Client: My target is an HTH cro/C1-type domain-containing protein from Proteus: MKNKKKKIDIKIGHFIRQRRLVLGLNGKDLAEKLNLSQQQISRYERGECSFSFYTLILFLKALDEDINNYIKCFDFESYLNN

The starting antibody Fv, numbered sequentially along each chain, is: VH: QVQLQESGPGLVKPSETLSLTCTVSGSSLSSYAWHWVRQPPGKGLEGLGVIGVRGNTGYNSALMSRVTISKDNSKSQVSLKMSSLTAADTAVYYCARESRLLNFDVWGQGTTVTVSS VL: DIQMTQSPSSLSASLGDRVTISCSASQGLDGFLNWYQQKPDGTVKLLIYYAKILHSGVPSRFSGSGSGTDYTLTISSLQPEDIATYYCQQTYGQVPTFGGGTKLEIK

Co-folded model of the target and the binder:
Amino acid sequence: MKNKKKKIDIKIGHFIRQRRLVLGLNGKDLAEKLNLSQQQISRYERGECSFSFYTLILFLKALDEDINNYIKCFDFESYLNN
Amino acid sequence: QVQLQESGPGLVKPSETLSLTCTVSGSSLSSYAWHWVRQPPGKGLEGLGVIGVRGNTGYNSALMSRVTISKDNSKSQVSLKMSSLTAADTAVYYCARESRLLNFDVWGQGTTVTVSS
Amino acid sequence: DIQMTQSPSSLSASLGDRVTISCSASQGLDGFLNWYQQKPDGTVKLLIYYAKILHSGVPSRFSGSGSGTDYTLTISSLQPEDIATYYCQQTYGQVPTFGGGTKLEIK
Repeated sequence: MKNKKKKIDIKIGHFIRQRRLVLGLNGKDLAEKLNLSQQQISRYERGECSFSFYTLILFLKALDEDINNYIKCFDFESYLNN
Repeated sequence: QVQLQESGPGLVKPSETLSLTCTVSGSSLSSYAWHWVRQPPGKGLEGLGVIGVRGNTGYNSALMSRVTISKDNSKSQVSLKMSSLTAADTAVYYCARESRLLNFDVWGQGTTVTVSS
Repeated sequence: DIQMTQSPSSLSASLGDRVTISCSASQGLDGFLNWYQQKPDGTVKLLIYYAKILHSGVPSRFSGSGSGTDYTLTISSLQPEDIATYYCQQTYGQVPTFGGGTKLEIK
């Protein structure tokens, strides 16, 4: 349970970071787009903060990603089993 | 239709600098990242580097001292320069577009570069 | 530095056969893995991204599966146009790297 929750946060945070780098945004740039601090961006990207569904949508929008397409990248049943 | 076309010299001498151009039609450069990938004869694909949406670059660590990627948005061109060529740099060179969800969704046809005396 | 190992390096199969190609990574990828097809003329096309999602226009006989370090590309019924070399690519690291390729031929 706790370990699987951290794995989801790490996976999402890793994707967020990779997309930010592709766009050429530093942490401050992304923080400004989301009205967050640079420290908060760093914590999200390292998987140290859990994403609410709303927060995830805001991150994806800021990174020119679509939630409907991104959600296909998950096997939700695997996170609930074991 | 998005199309990518690589162009440049087919034959280059050792120690010289390779200059290749990828001309993009049907897409703006400013919305995507752009990669150069090469393939030596009989071998697999090797990524050389990327130029991102804001002109930010990243390079293959084994080659980063010799490789420079740039772009010109007004000409819809992405360029590769590679210095200090050796025979090991003989390959087909591709450009590719990186799209959403971190994939290379459009590739050029490739251009063959031979490094020989 | 993520190493990608493809197996087999070459494969010969009959039309209509089910074909399976494997890709193994030196560390977990969390599904950050793509598959590409390179035709004999050198043309490269995206087949599958994020381990299992078919790219637009890719025939449904292609599928991807796997997790962690081990991933598989499957062709359910081999067609003549599937003669190609297939590459996996990890996008987990900042520098994408490719597998060594699998050359597929038809008997």

How does it sit?

Consultant: Every structure and outcome here is a computer prediction, with nothing measured at the bench. I label antibody residues heavy or light; the rest are the target's.

The Fv lies across a mostly helical surface. In CDR-H3, heavy L101 and L102 pack around F15, while heavy R100 forms a salt bridge with D64. CDR-H2 follows L21 through L25, and the light chain covers K11, H14, Q18, K72 and C73.

Client: What about heavy V53M/N56E? Heavy V53 packs on L23 and shares a backbone hydrogen bond with V22; heavy N56 bonds to L21's backbone.

Consultant: A predicted loss. Both bonds disappear, and the glutamate lies near D29, where like charges probably repel.

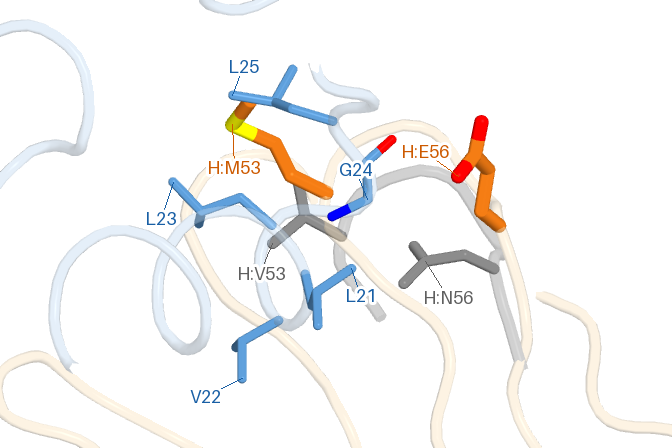
Heavy V53M/N56E beside target L21 through L25, with old side chains gray, new ones orange and target residues blue. These views use one predicted model apiece and draw its polar contacts as dashes; a bond that most other predictions lack is treated as absent in the text.

Client: Next is heavy L101Q with light I53L. Heavy L101 contacts F15, N69, Y70 and C73; light I53 rests against K72 and C73.

Consultant: The predicted loss is large, and no reliable binding arrangement emerges. A polar amide may suit that largely hydrophobic patch poorly, though the light mutation could contribute.

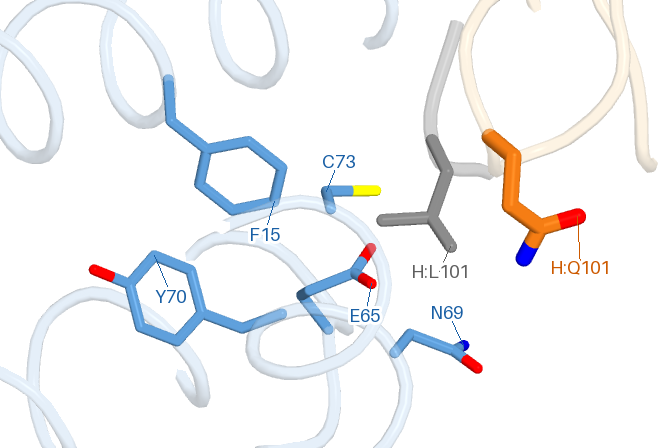
Heavy L101Q with target F15, E65, N69, Y70 and C73.

Client: And heavy G52I/L101F? In CDR-H2, heavy G52 only grazes V22, while heavy L101 occupies the F15 patch.

Consultant: This gives a large predicted loss, with the Fv's placement uncertain. Both mutations add bulk, so either might crowd the interface.

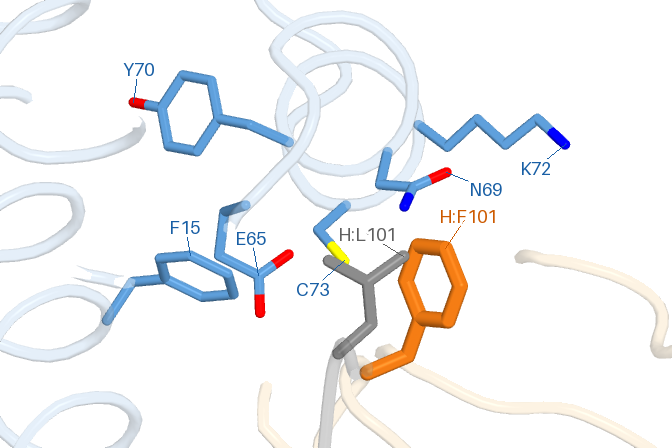
Heavy L101F among target F15, Y70, C73 and their neighbors.

Client: What of heavy A33R with light Y92P? Heavy A33, in CDR-H1, brushes V22. Light Y92, in CDR-L3, packs on H14 and bonds to it through its backbone.

Consultant: Another large predicted loss, without a dependable complex. Arginine may not fit, or proline may distort the loop.

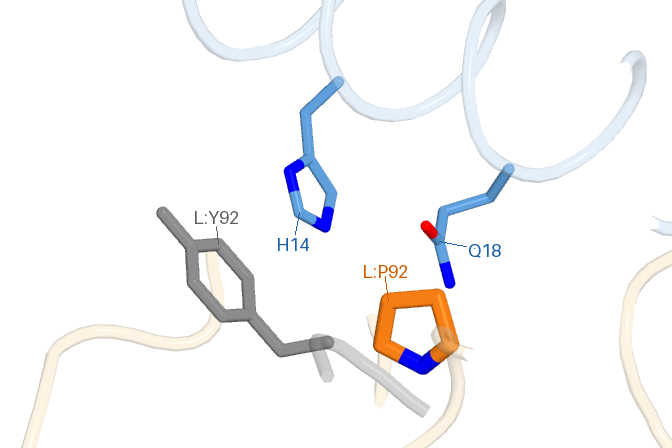
Light Y92P overlaid on the parent's pose, with target H14 and Q18.

Client: Suppose heavy G52L accompanies light Y92G, changing the glycine near V22 and the tyrosine on H14.

Consultant: The prediction is about level, but the Fv docks differently. The leucine meets R19, V22, L23 and D64, and light G92's backbone bonds to R17. New packing may offset the missing ring.

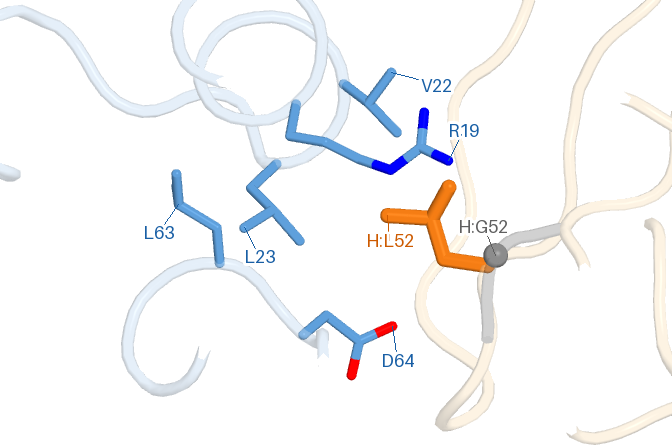
Heavy G52L with target R19, V22, L23 and D64, the parent overlaid on the variant's pose.

Client: How about light Y92N/G93N? Light Y92 holds H14, and light G93's backbone bonds to Q18.

Consultant: Essentially no predicted change. Light N92 takes over the backbone bond to Q18, suggesting that the loop can manage without the ring.

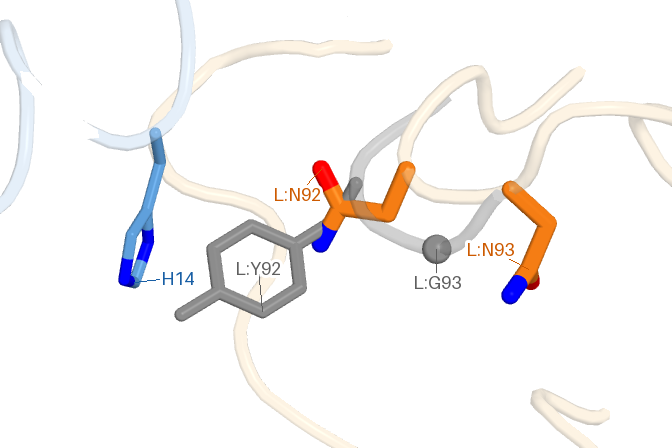
Light Y92N/G93N beside target H14.

Client: Then heavy R100K with light G93E? Heavy R100 pairs with D64 and packs on E65; light G93 has that Q18 bond.

Consultant: A predicted gain, making this the parent. Lysine keeps the salt bridge and a hydrogen bond to D64's backbone, so it suits this acidic spot. Light E93 loses its bond and scarcely reaches Q18. The contacts don't explain the improvement.

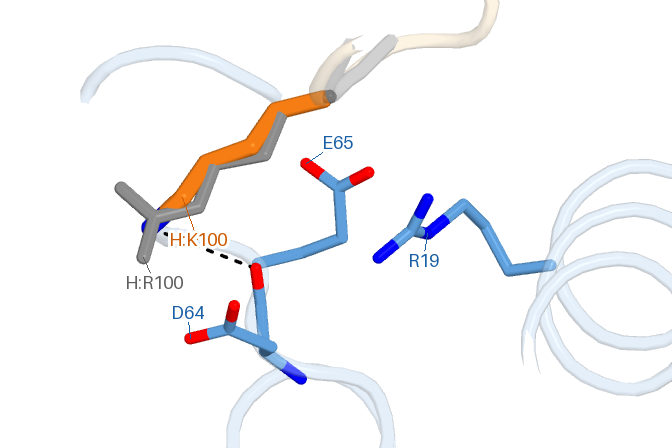
Heavy R100K with target R19, D64 and E65.

Client: What happens with heavy R54I/K100Y? Heavy R54 forms a salt bridge with D29, as heavy K100 does with D64.

Consultant: The result is a large predicted loss and no trustworthy docking. Neither replacement is positive, so losing the charge pairs is a plausible cause.

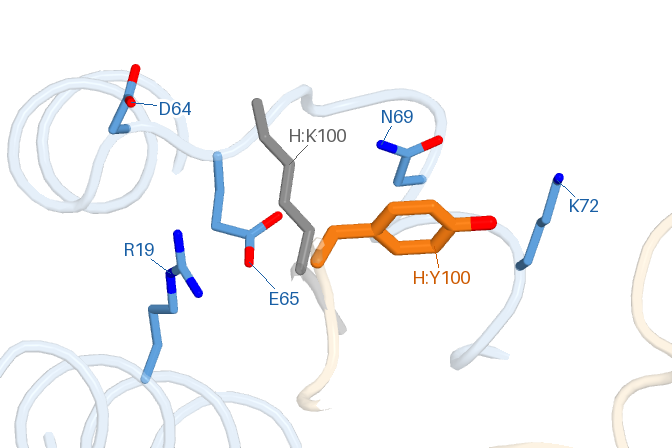
Heavy K100Y with target D64, E65 and nearby residues.

Client: And heavy E98L/L102E in CDR-H3? Heavy E98 now just skims V22, while heavy L102 packs against F15, Q18 and R19.

Consultant: They bring a large predicted loss. The Fv shifts, heavy E102 bonds to N69, and the parent's hydrogen bonds to L21, V22 and D64 break. A carboxylate is probably a poor substitute for leucine against F15, although both mutations may matter.

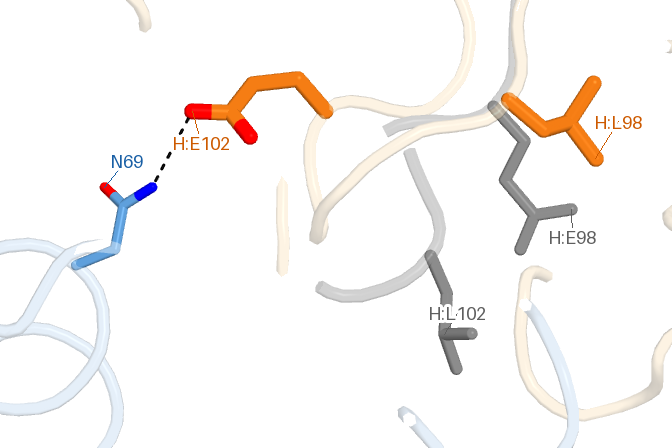
Heavy E98L/L102E with target N69, the parent overlaid on the variant's pose.

Client: Consider light I53E/Y92A. Light I53, in CDR-L2, contacts K72 and C73; light Y92 lies on H14.

Consultant: That is a predicted loss. Glutamate keeps K72 but gives up C73, and alanine's backbone bonds to Q18. Since earlier variants tolerate small residues at light 92, I suspect the lost isoleucine packing.

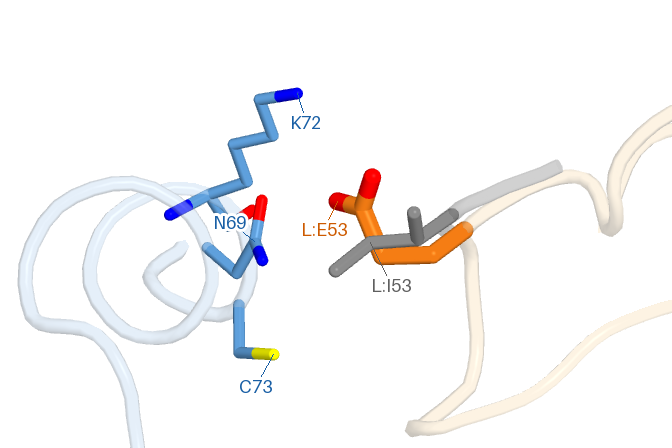
Light I53E with target N69, K72 and C73.

Client: What about light D30H/K52L? Light D30, in CDR-L1, hardly reaches K11, and light K52 skirts K72 through D75.

Consultant: A predicted gain, and the new parent. Histidine packs on I10, light F32 picks up K11, and light L52 only brushes D75. Broader packing along that helix may help, but the mutations aren't tested separately.

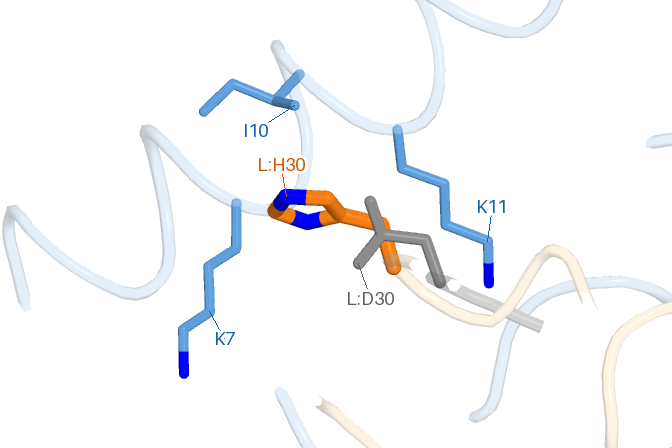
Light D30H with target K7, I10 and K11.

Client: Next, light Y50G/Q94E. Light Y50 packs on K11, F15, Y70 and C73, whereas light Q94 is marginally in touch with Q18 and L21.

Consultant: This pair yields a predicted gain and is carried forward. Neither new residue makes much contact, but light Y49, in the framework, now packs on C73, which heavy L101 releases. Removing the ring may let neighbors settle, though the contacts offer no clear explanation.

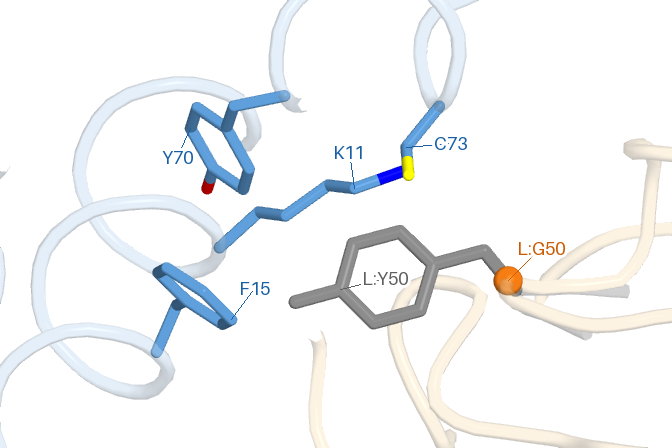
Light Y50G with target K11, F15, Y70 and C73.

Client: And heavy R54H/K100N, replacing the partners of D29 and D64?

Consultant: A large predicted loss, with no convincing placement. Polarity alone seems insufficient: these shorter, mostly uncharged side chains are unlikely to preserve the salt bridges. Which bridge matters more is unresolved.

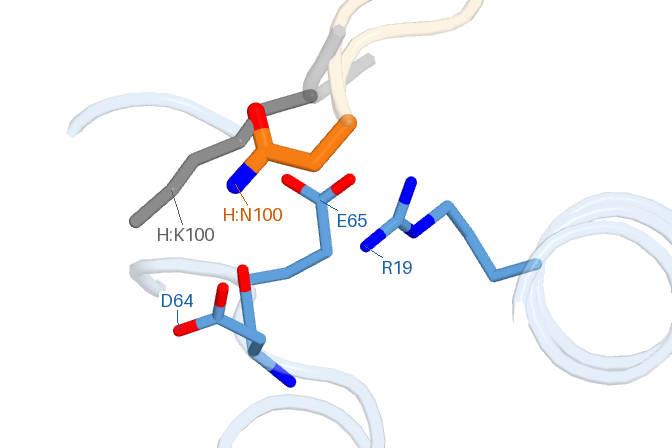
Heavy K100N overlaid on the parent's pose, with target R19, D64 and E65.

Client: How does light F32H/L52E fare? Light F32 lies against K11, H14 and F15; light L52 sits loosely by C73 and D75.

Consultant: It shows a large predicted loss. Histidine keeps F15 and bonds to K11's backbone but leaves H14, and light Y92's backbone bonds vanish. Glutamate comes close to D75, so repulsion may compound the poorer packing.

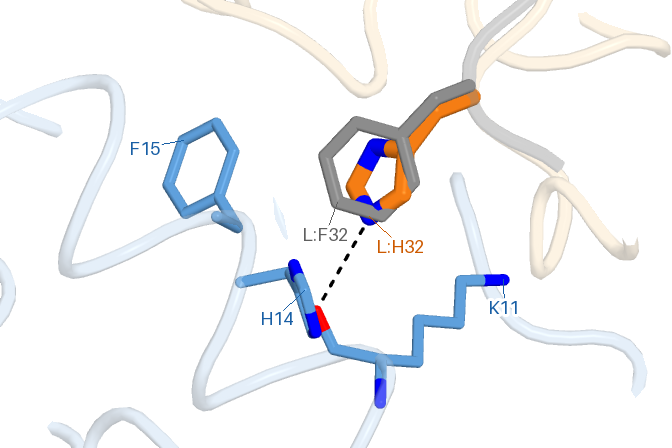
Light F32H with target K11, H14 and F15.

Client: What of heavy S99T with light Y92W? Heavy S99 grazes R19, and light Y92 packs on H14, its backbone bonding to H14 and Q18.

Consultant: The prediction holds roughly steady, so the parent stays. Both replacements reproduce the old contacts, probably because the chemistry changes little.

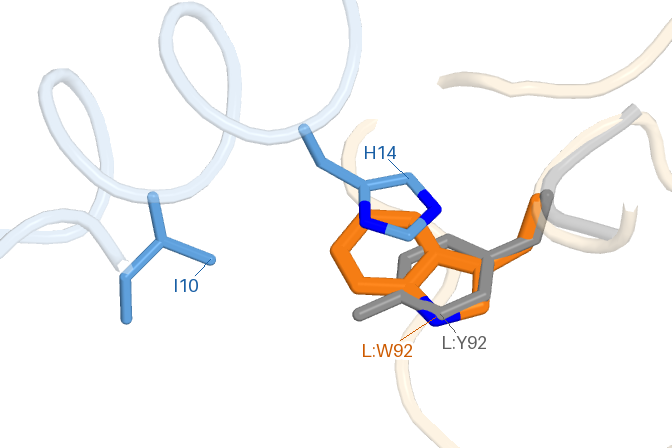
Light Y92W with target I10 and H14.

Client: Take heavy G52K with light L52R. The glycine is barely in reach of V22, and the leucine of C73 and D75.

Consultant: The outcome is a large predicted loss. Lysine packs on L21 and V22, and arginine bonds to the K72 and C73 backbones. However, heavy N56 loses L21 and G24, and heavy L102 loses R19. The new contacts seem to displace more useful ones.

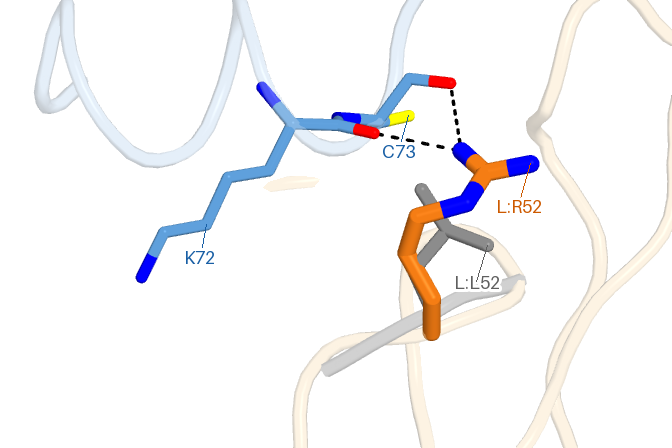
Light L52R with target K72 and C73, the parent overlaid on the variant's pose.

Client: And heavy G52D/L102K, at the glycine beside V22 and the leucine on F15, Q18 and R19?

Consultant: A large predicted loss, leaving the binding mode unresolved. Both put charge beside hydrophobic surface, and lysine might also repel R19.

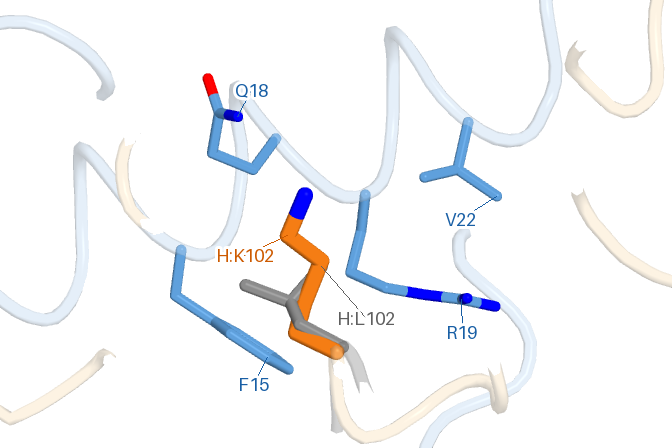
Heavy L102K overlaid on the parent's pose, with target F15, Q18, R19 and V22.

Client: Which design comes out best overall?

Consultant: The one combining heavy R100K with light D30H/Y50G/K52L/G93E/Q94E. It shows a large predicted gain over the start and a confidently modelled interface: VH: QVQLQESGPGLVKPSETLSLTCTVSGSSLSSYAWHWVRQPPGKGLEGLGVIGVRGNTGYNSALMSRVTISKDNSKSQVSLKMSSLTAADTAVYYCARESKLLNFDVWGQGTTVTVSS VL: DIQMTQSPSSLSASLGDRVTISCSASQGLHGFLNWYQQKPDGTVKLLIYGALILHSGVPSRFSGSGSGTDYTLTISSLQPEDIATYYCQQTYEEVPTFGGGTKLEIK

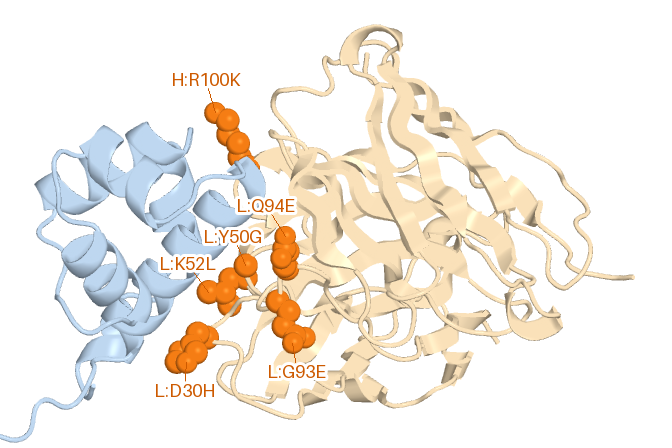
The final complex, with the target pale blue, the binder pale orange and mutated side chains as orange spheres.

Client: So what does this target want?

Consultant: The predictions favor a hydrophobic center: leucines at heavy 101 and 102 and phenylalanine at light 32 around F15, with light I53 against K72 and C73. Positive side chains at heavy 54 and 100 meet D29 and D64, while heavy V53 and N56 hydrogen-bond to the backbone of V22 and L21.

Light H30 on I10 and a small residue at light 50 belong to the favored combination, though paired mutations leave individual credit uncertain. Light 92 accepts varied side chains, apparently working largely through its backbone.

The predictions argue against charge at heavy 102, acids near D29 or D75, proline at light 92, and removing both salt bridges. Glycine remains the safest choice at heavy 52, where only the leucine variant holds level, in a different pose.